Swaps in a helical minibinder against a Tritrichomonadida protein

Target, a translationally-controlled tumor protein-like protein from Tritrichomonadida, or possibly one domain of it: MRLYECPFTNDELISDAYPHKLREDIGCLEFESRYVEKLADEEDPNSKYQVLDIVENFGLQEFEMKKAAFMGWVKSYMPKRKGQLEQNNPSIVADFMKDAKAFATYIATNWSNISVYMGKSGDPDSMLLFAEERDGKTYFLLLEKGADNFKC

Starting binder, 75 residues: NKEEEKELREIFAGMNIEELRIIIAILQEFYKLLRRLLGAFPNSPAFKNIEKEKEQVQNILRLLFAELRRKKRAQ

Backbone model:
Amino acid sequence: MRLYECPFTNDELISDAYPHKLREDIGCLEFESRYVEKLADEEDPNSKYQVLDIVENFGLQEFEMKKAAFMGWVKSYMPKRKGQLEQNNPSIVADFMKDAKAFATYIATNWSNISVYMGKSGDPDSMLLFAEERDGKTYFLLLEKGADNFKC
Amino acid sequence: NKEEEKELREIFAGMNIEELRIIIAILQEFYKLLRRLLGAFPNSPAFKNIEKEKEQVQNILRLLFAELRRKKRAQ
């Protein structure tokens, strides 16, 4: 199982235990999420409600972000990650920059269908996840080279 | 506690999407303020209380987003 983390906060964001594919044209991994049922009160069967499995399992925190704030995040996060990669993995810097630009363009273009999630730290400047509503399903999008990953 | 969460869910269930978004926006600004306070005053005697408030706001936001999503799916 491969786990993806924010390289700056070490938030555990998502794993490949979910149905996923690489969207090479925008450099992102796309993970299919499903609604699961929870009881708000284990003693009251009428307290059931729906949550996305990825959100529940990784403790992701939704927050509402305006498109302008997203563009601000891009201008802050991508240079910070680029600098890190220049020191730690310089061979992928060019691909990262190409992917980051394409990814940011896709998210901005599809903003009306995007919800934003932070990891457990609740840090809005960390590596974010973007949930896209598409064809009645919810897909979590991760800029692949924007996050660290390891086999566990 | 679960009794407070039940009361909040009932209140939020009675709200429309626009009202839920207004409350979310207000609480998100409060959340950001709490994070700034924790960062600016790490040695304050109030630090534990501010952390607890932040966690409570996080939980309330989780309930608000759950209800907002439920209402959007019902449209």

The site was mostly loops, many of them acidic, with some strand residues alongside. On the binder's first helix, K2 and R9 met target D41 and A40. On the second, R21 and Q28 engaged target F63 and E64 between them, while Y31 and R35 lay along target S121 to P124. On the third, Q58, F65, R69 and R73 faced the target's Q61 to E64 loop and the area around its Y35.

All structures and effects on binding here were computed, and none was measured. Each variant was built on and compared with the best design so far, called the parent sequence.

For E5D/Q28N, predicted binding suffered. Binder position 5 had no steady contact either way. N28 kept the glutamine's packing and backbone hydrogen bond with target E64 but lost target F63, probably because asparagine is one methylene shorter. Binder F65 also came off target E64. The parent sequence stayed.

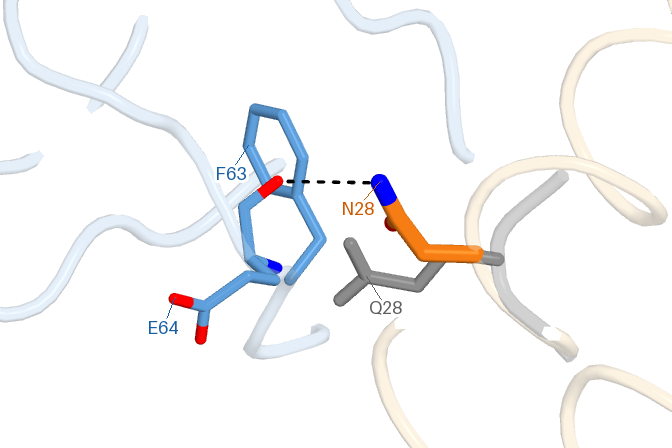
Q28N beside target F63 and E64, with the old side chain gray, the new one orange and target residues blue. Dashes in these pictures mark polar contacts in a single prediction; the discussion ignores those that don't recur across predictions.

Here Q28Y/R35Y sharply lowered predicted binding. The variant could not be placed reliably, so its contacts were unknown. Binder Q28 had bonded to the target's E64 backbone, and R35 had combined backbone hydrogen bonds with a salt bridge to target D123. A neutral ring was presumably a poor substitute at one or both positions, and the pair was dropped.

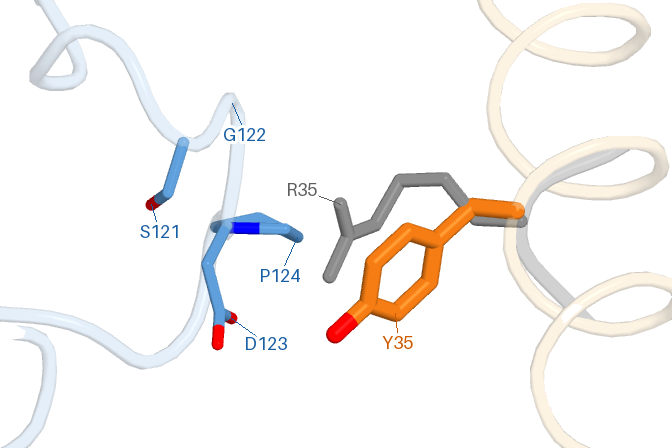
R35Y near target S121 to P124, with the variant laid onto the earlier design's pose.

A66Q/R69H was expected to strengthen binding. Binder A66 had made no steady contact, whereas the longer Q66 lay against target Y49. H69 gave up the arginine's salt bridges to target E62 and E133 and its contacts with Y35 and Y117, instead packing and hydrogen bonding with E62. Elsewhere, binder K6 paired with target D44, and binder Q58 packed against target Q61. A closer fit may have outweighed the lost charge pairs, though neither swap was tested alone. This variant became the parent sequence.

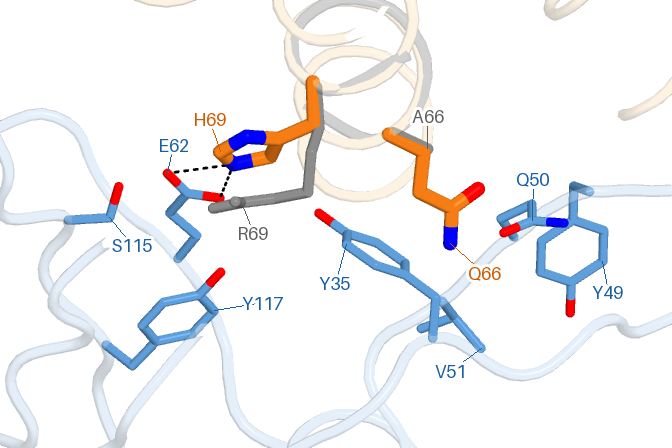
R69H and A66Q among target Y35, Y49, E62 and Y117.

With K6I/M15K, modelled binding improved. Binder position 6 traded its salt bridge to target D44 for nonpolar packing against target S47. Position 15, in a binder loop, had no steady contact before or after. The isoleucine may have seated the first helix better, but an indirect effect of K15 could not be excluded. Both swaps joined the parent sequence.

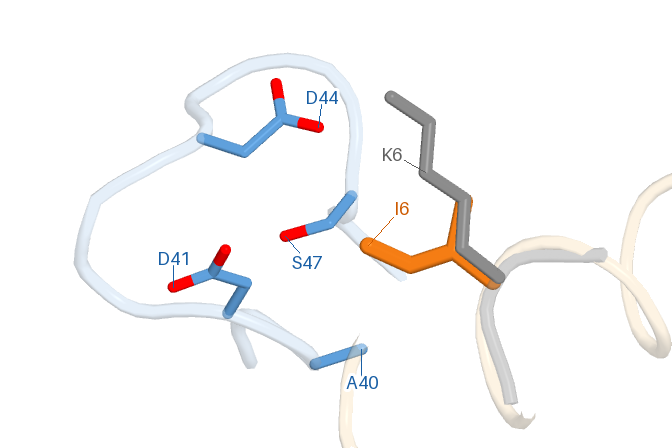
K6I near target A40, D41, D44 and S47.

Here R21L/R73S greatly reduced predicted binding, and no dependable pose emerged. In the parent sequence, R21 formed a salt bridge with target E64, and R73 packed and hydrogen bonded with target Y35. Leucine has no charge to offer and serine has little reach, so either loss could have mattered. Neither swap was kept.

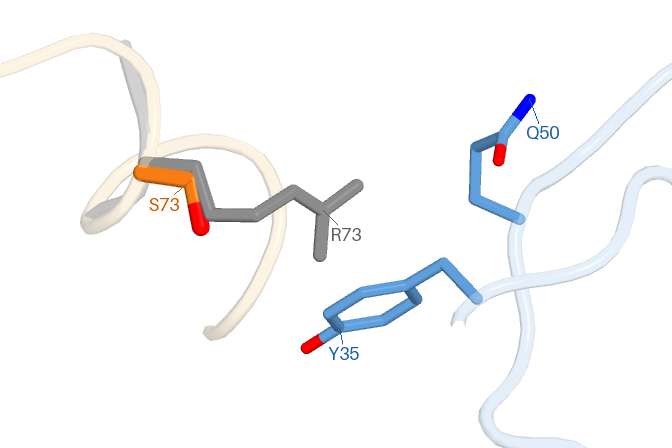
R73S near target Y35 and Q50, with the variant laid onto the earlier design's pose.

The calculation suggested that Q28N/Q56R weakened binding greatly. Binder N28 again held target E64 without F63, and position 56 had no steady contact in either form. On the first helix, I6 moved from target S47 to D41, and K2 stopped packing on D41. These changes did not clearly account for so large a drop. The parent sequence stood.

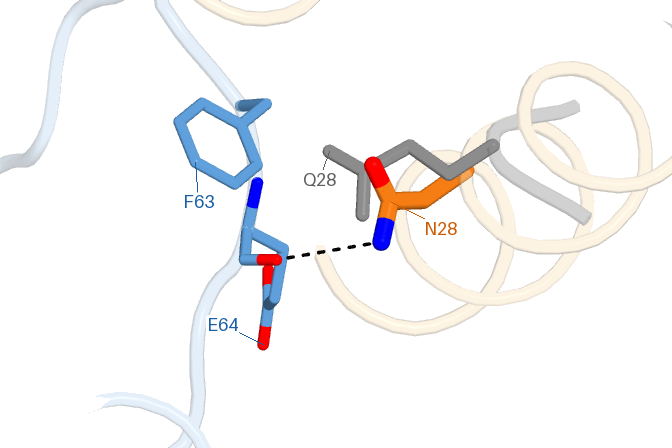
Q28N beside target F63 and E64.

For I23L/R35V, computed binding fell. Binder position 23 stayed out of steady contact. V35 lost the arginine's hydrogen bond to the target's S121 backbone, its packing on D123 and P124, and its salt bridge to D123. A short, uncharged side chain seemed the likelier cause, and the variant was set aside.

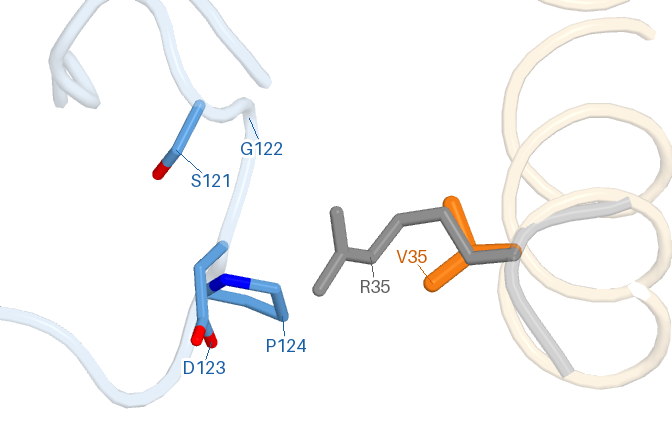
R35V near target S121 to P124.

Here E5Q/R62L lowered predicted binding by a wide margin. Binder E5, which in the parent sequence now rested on target A40, lost that contact as glutamine, and L62 lost the arginine's faint touch on target Y49. Binder I24 gained target E64, but I6 left S47 and Q58 stopped packing on Q61. The direct losses looked too modest to explain the result. Both swaps were discarded.

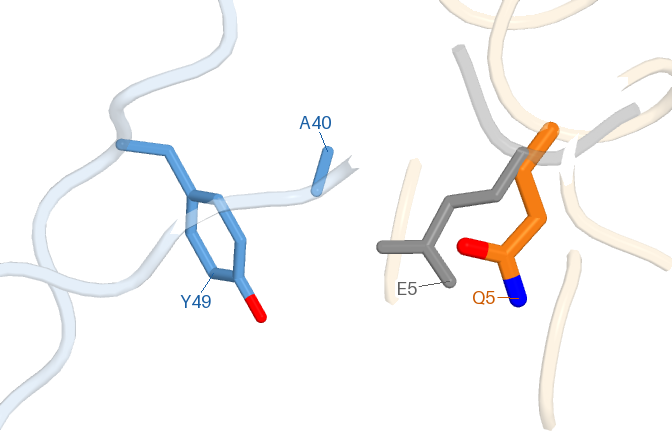
E5Q near target A40 and Y49.

A25S/Q28N was predicted to weaken binding. Binder S25 only grazed target E64, where alanine had made no steady contact, and N28 once more missed target F63. Binder R21 and F65 both lost their contacts with E64, and I6 slid from target S47 to D41. The hold around E64 appeared to have loosened, and the parent sequence was retained.

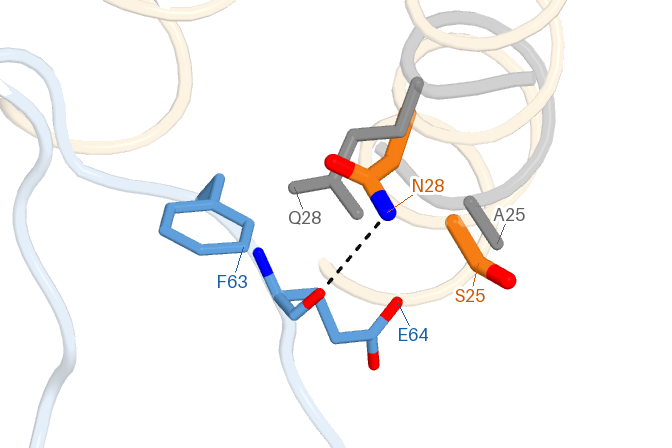
Q28N and A25S beside target F63 and E64.

With E5Y/K54N, modelled binding declined. Binder Y5 did not keep the glutamate's packing on target A40, and N54 lost a marginal touch on target S121. Binder R9 picked up A40, R35 added target G122, and I6 again exchanged S47 for D41. This reshuffling offered no single explanation, and the variant went no further.

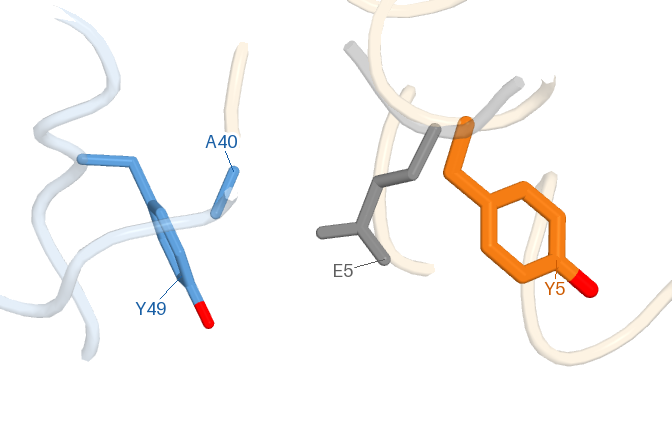
E5Y near target A40 and Y49.

Here R21W/R35K cut predicted binding severely. The binder adopted a different pose, with W21 lying across target E62, F63 and E64 in place of the salt bridge, and K35 merely brushing target K120. Lysine kept the charge but lacks arginine's broad hydrogen-bonding group, which may have mattered, although the tryptophan could also have driven the move. The parent sequence was unchanged.

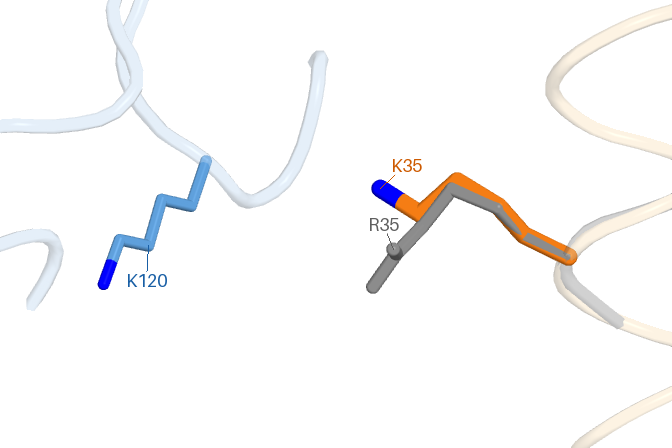
R35K near target K120, with the old binder laid onto the new pose.

The expectation for R9L/Q66L was weaker binding. Binder R9 had packed on target Y49 in the parent sequence, while L9 only skimmed A40. Binder L66 kept Y49 and added target V51, and K32 gained target F63. The extra packing apparently did not make up for losing the arginine's reach, the glutamine's polarity, or both. The pair was not adopted.

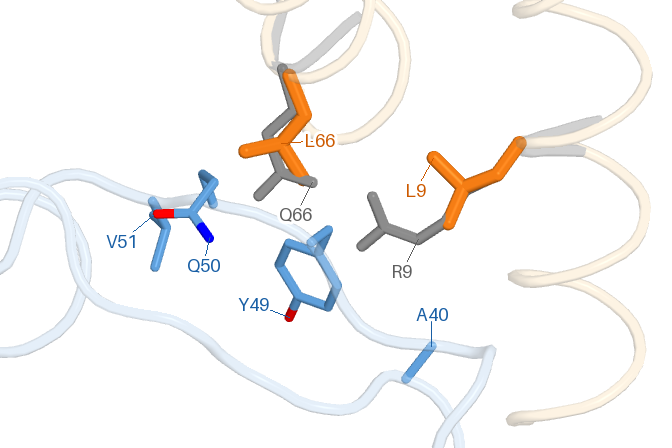
Q66L and R9L among target A40, Y49, Q50 and V51.

For K54H/F65K, predicted binding fell steeply. The binder took another pose, in which K65 met target P7, F8 and N10, and H54 had a glancing contact with target E12 instead of S121. Binder F65 had spread its ring over target E62, F63 and E64. That loop seemed to need a broad packing surface more than another positive charge, and the variant was dropped.

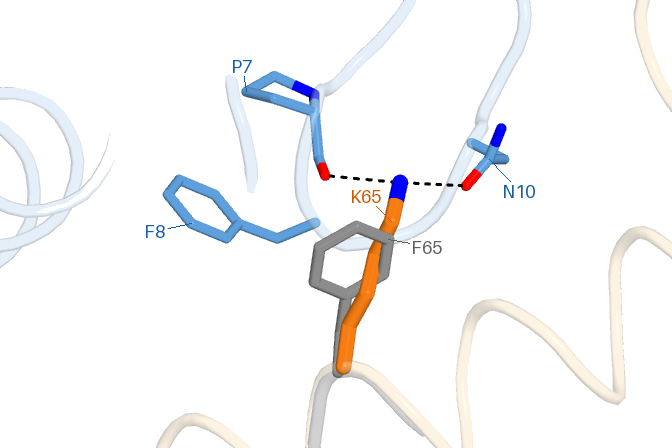
F65K near target P7, F8 and N10, with the old binder laid onto the new pose.

Here R21E/R35V lowered computed binding heavily. Binder E21 made no steady contact, as might be expected of an acid replacing the partner of target E64. V35 barely reached target G122, and I6 left target S47. The drop exceeded that of I23L/R35V, suggesting an added cost from reversing the charge at 21. Neither swap was carried forward.

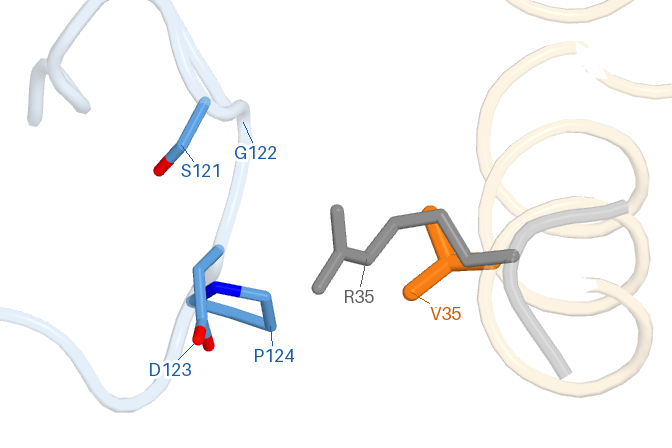
R35V beside target S121 to P124.

K2R/R21N was predicted to weaken binding drastically, and it gave no trustworthy pose. Binder K2 had packed and formed a salt bridge with target D41. Arginine preserved that charge, whereas N21 removed the charge facing target E64. This made position 21 the stronger suspect without clearing K2R. The parent sequence stayed.

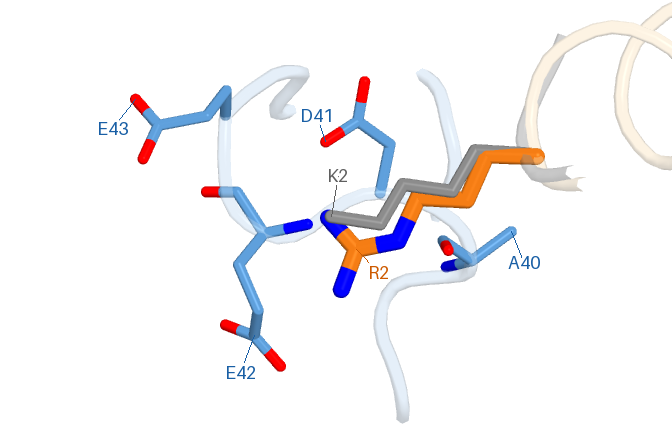
K2R near target A40 to E43, with the variant laid onto the earlier design's pose.

With R21Y/Q28N, modelled binding suffered greatly. The pose shifted, leaving binder Y21 without a steady contact and N28 only just touching target E64. Binder K2 lost its packing on target D41, and I6 left S47. Weakening both of these holds on E64 probably let the binder slip, and the variant was not kept.

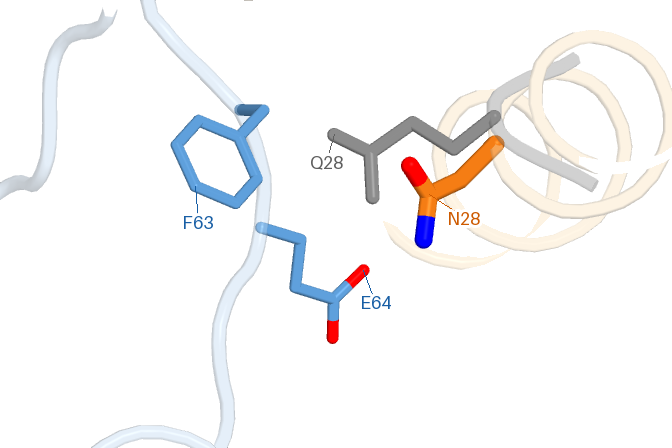
Q28N near target F63 and E64.

Here Q28R/R35N markedly lowered predicted binding, by a large margin. With no reliable pose, new contacts could not be read. Arginine at 28 may have been too bulky for the glutamine's place on target F63 and E64, despite the acid there, and asparagine at 35 could not form a salt bridge with target D123. The parent sequence remained.

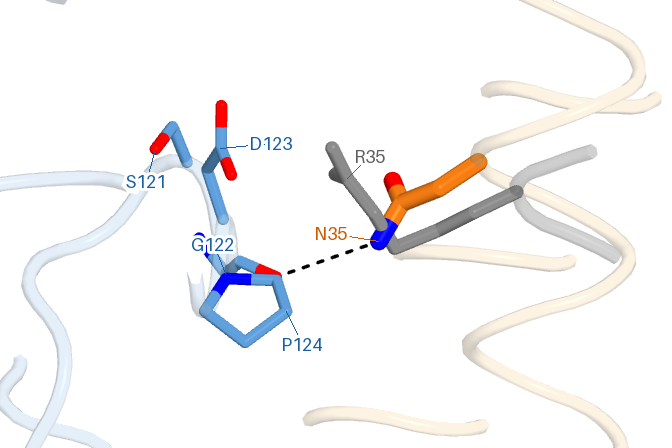
R35N near target S121 to P124, with the variant laid onto the earlier design's pose.

The best design overall carried K6I/M15K/A66Q/R69H. It had a confidently modelled interface and far better predicted binding than the start.

Its sequence: NKEEEIELREIFAGKNIEELRIIIAILQEFYKLLRRLLGAFPNSPAFKNIEKEKEQVQNILRLLFQELHRKKRAQ

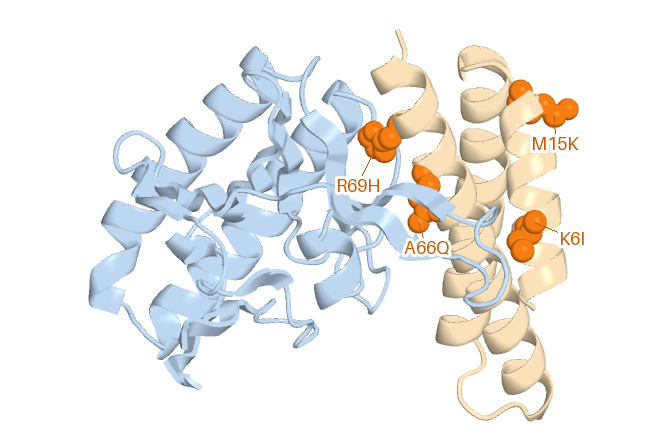
The final complex, with the target pale blue, the binder pale orange and side chains that differ from the start as orange spheres.

The predictions favored a binder that held the target's Q61 to E64 and S121 to P124 loops together. On the second helix, that meant arginine at 21 for target E64, glutamine at 28 to span F63 and E64, and arginine at 35 for D123 and the nearby backbone. Every variant that changed one of these fared worse, though always with a second swap present. Binder Y31 bonded to the target's G122 backbone but was never varied.

On the third helix, the predictions favored an aromatic ring at 65 over target E62 to E64, glutamine at 66 on Y49 together with histidine at 69 on E62, and a long arginine at 73 on Y35, with the untested Q58 meeting Q61. On the first helix, the preferred set was K2 on target D41, E5 on A40, I6 (introduced with K15) on S47 and R9 on Y49. They argued against shortening or enlarging Q28, replacing R21 or R35, and putting a charge in place of F65. Salt bridges were not all equally valuable, since those at binder positions 6 and 69 were given up in variants with better predicted binding.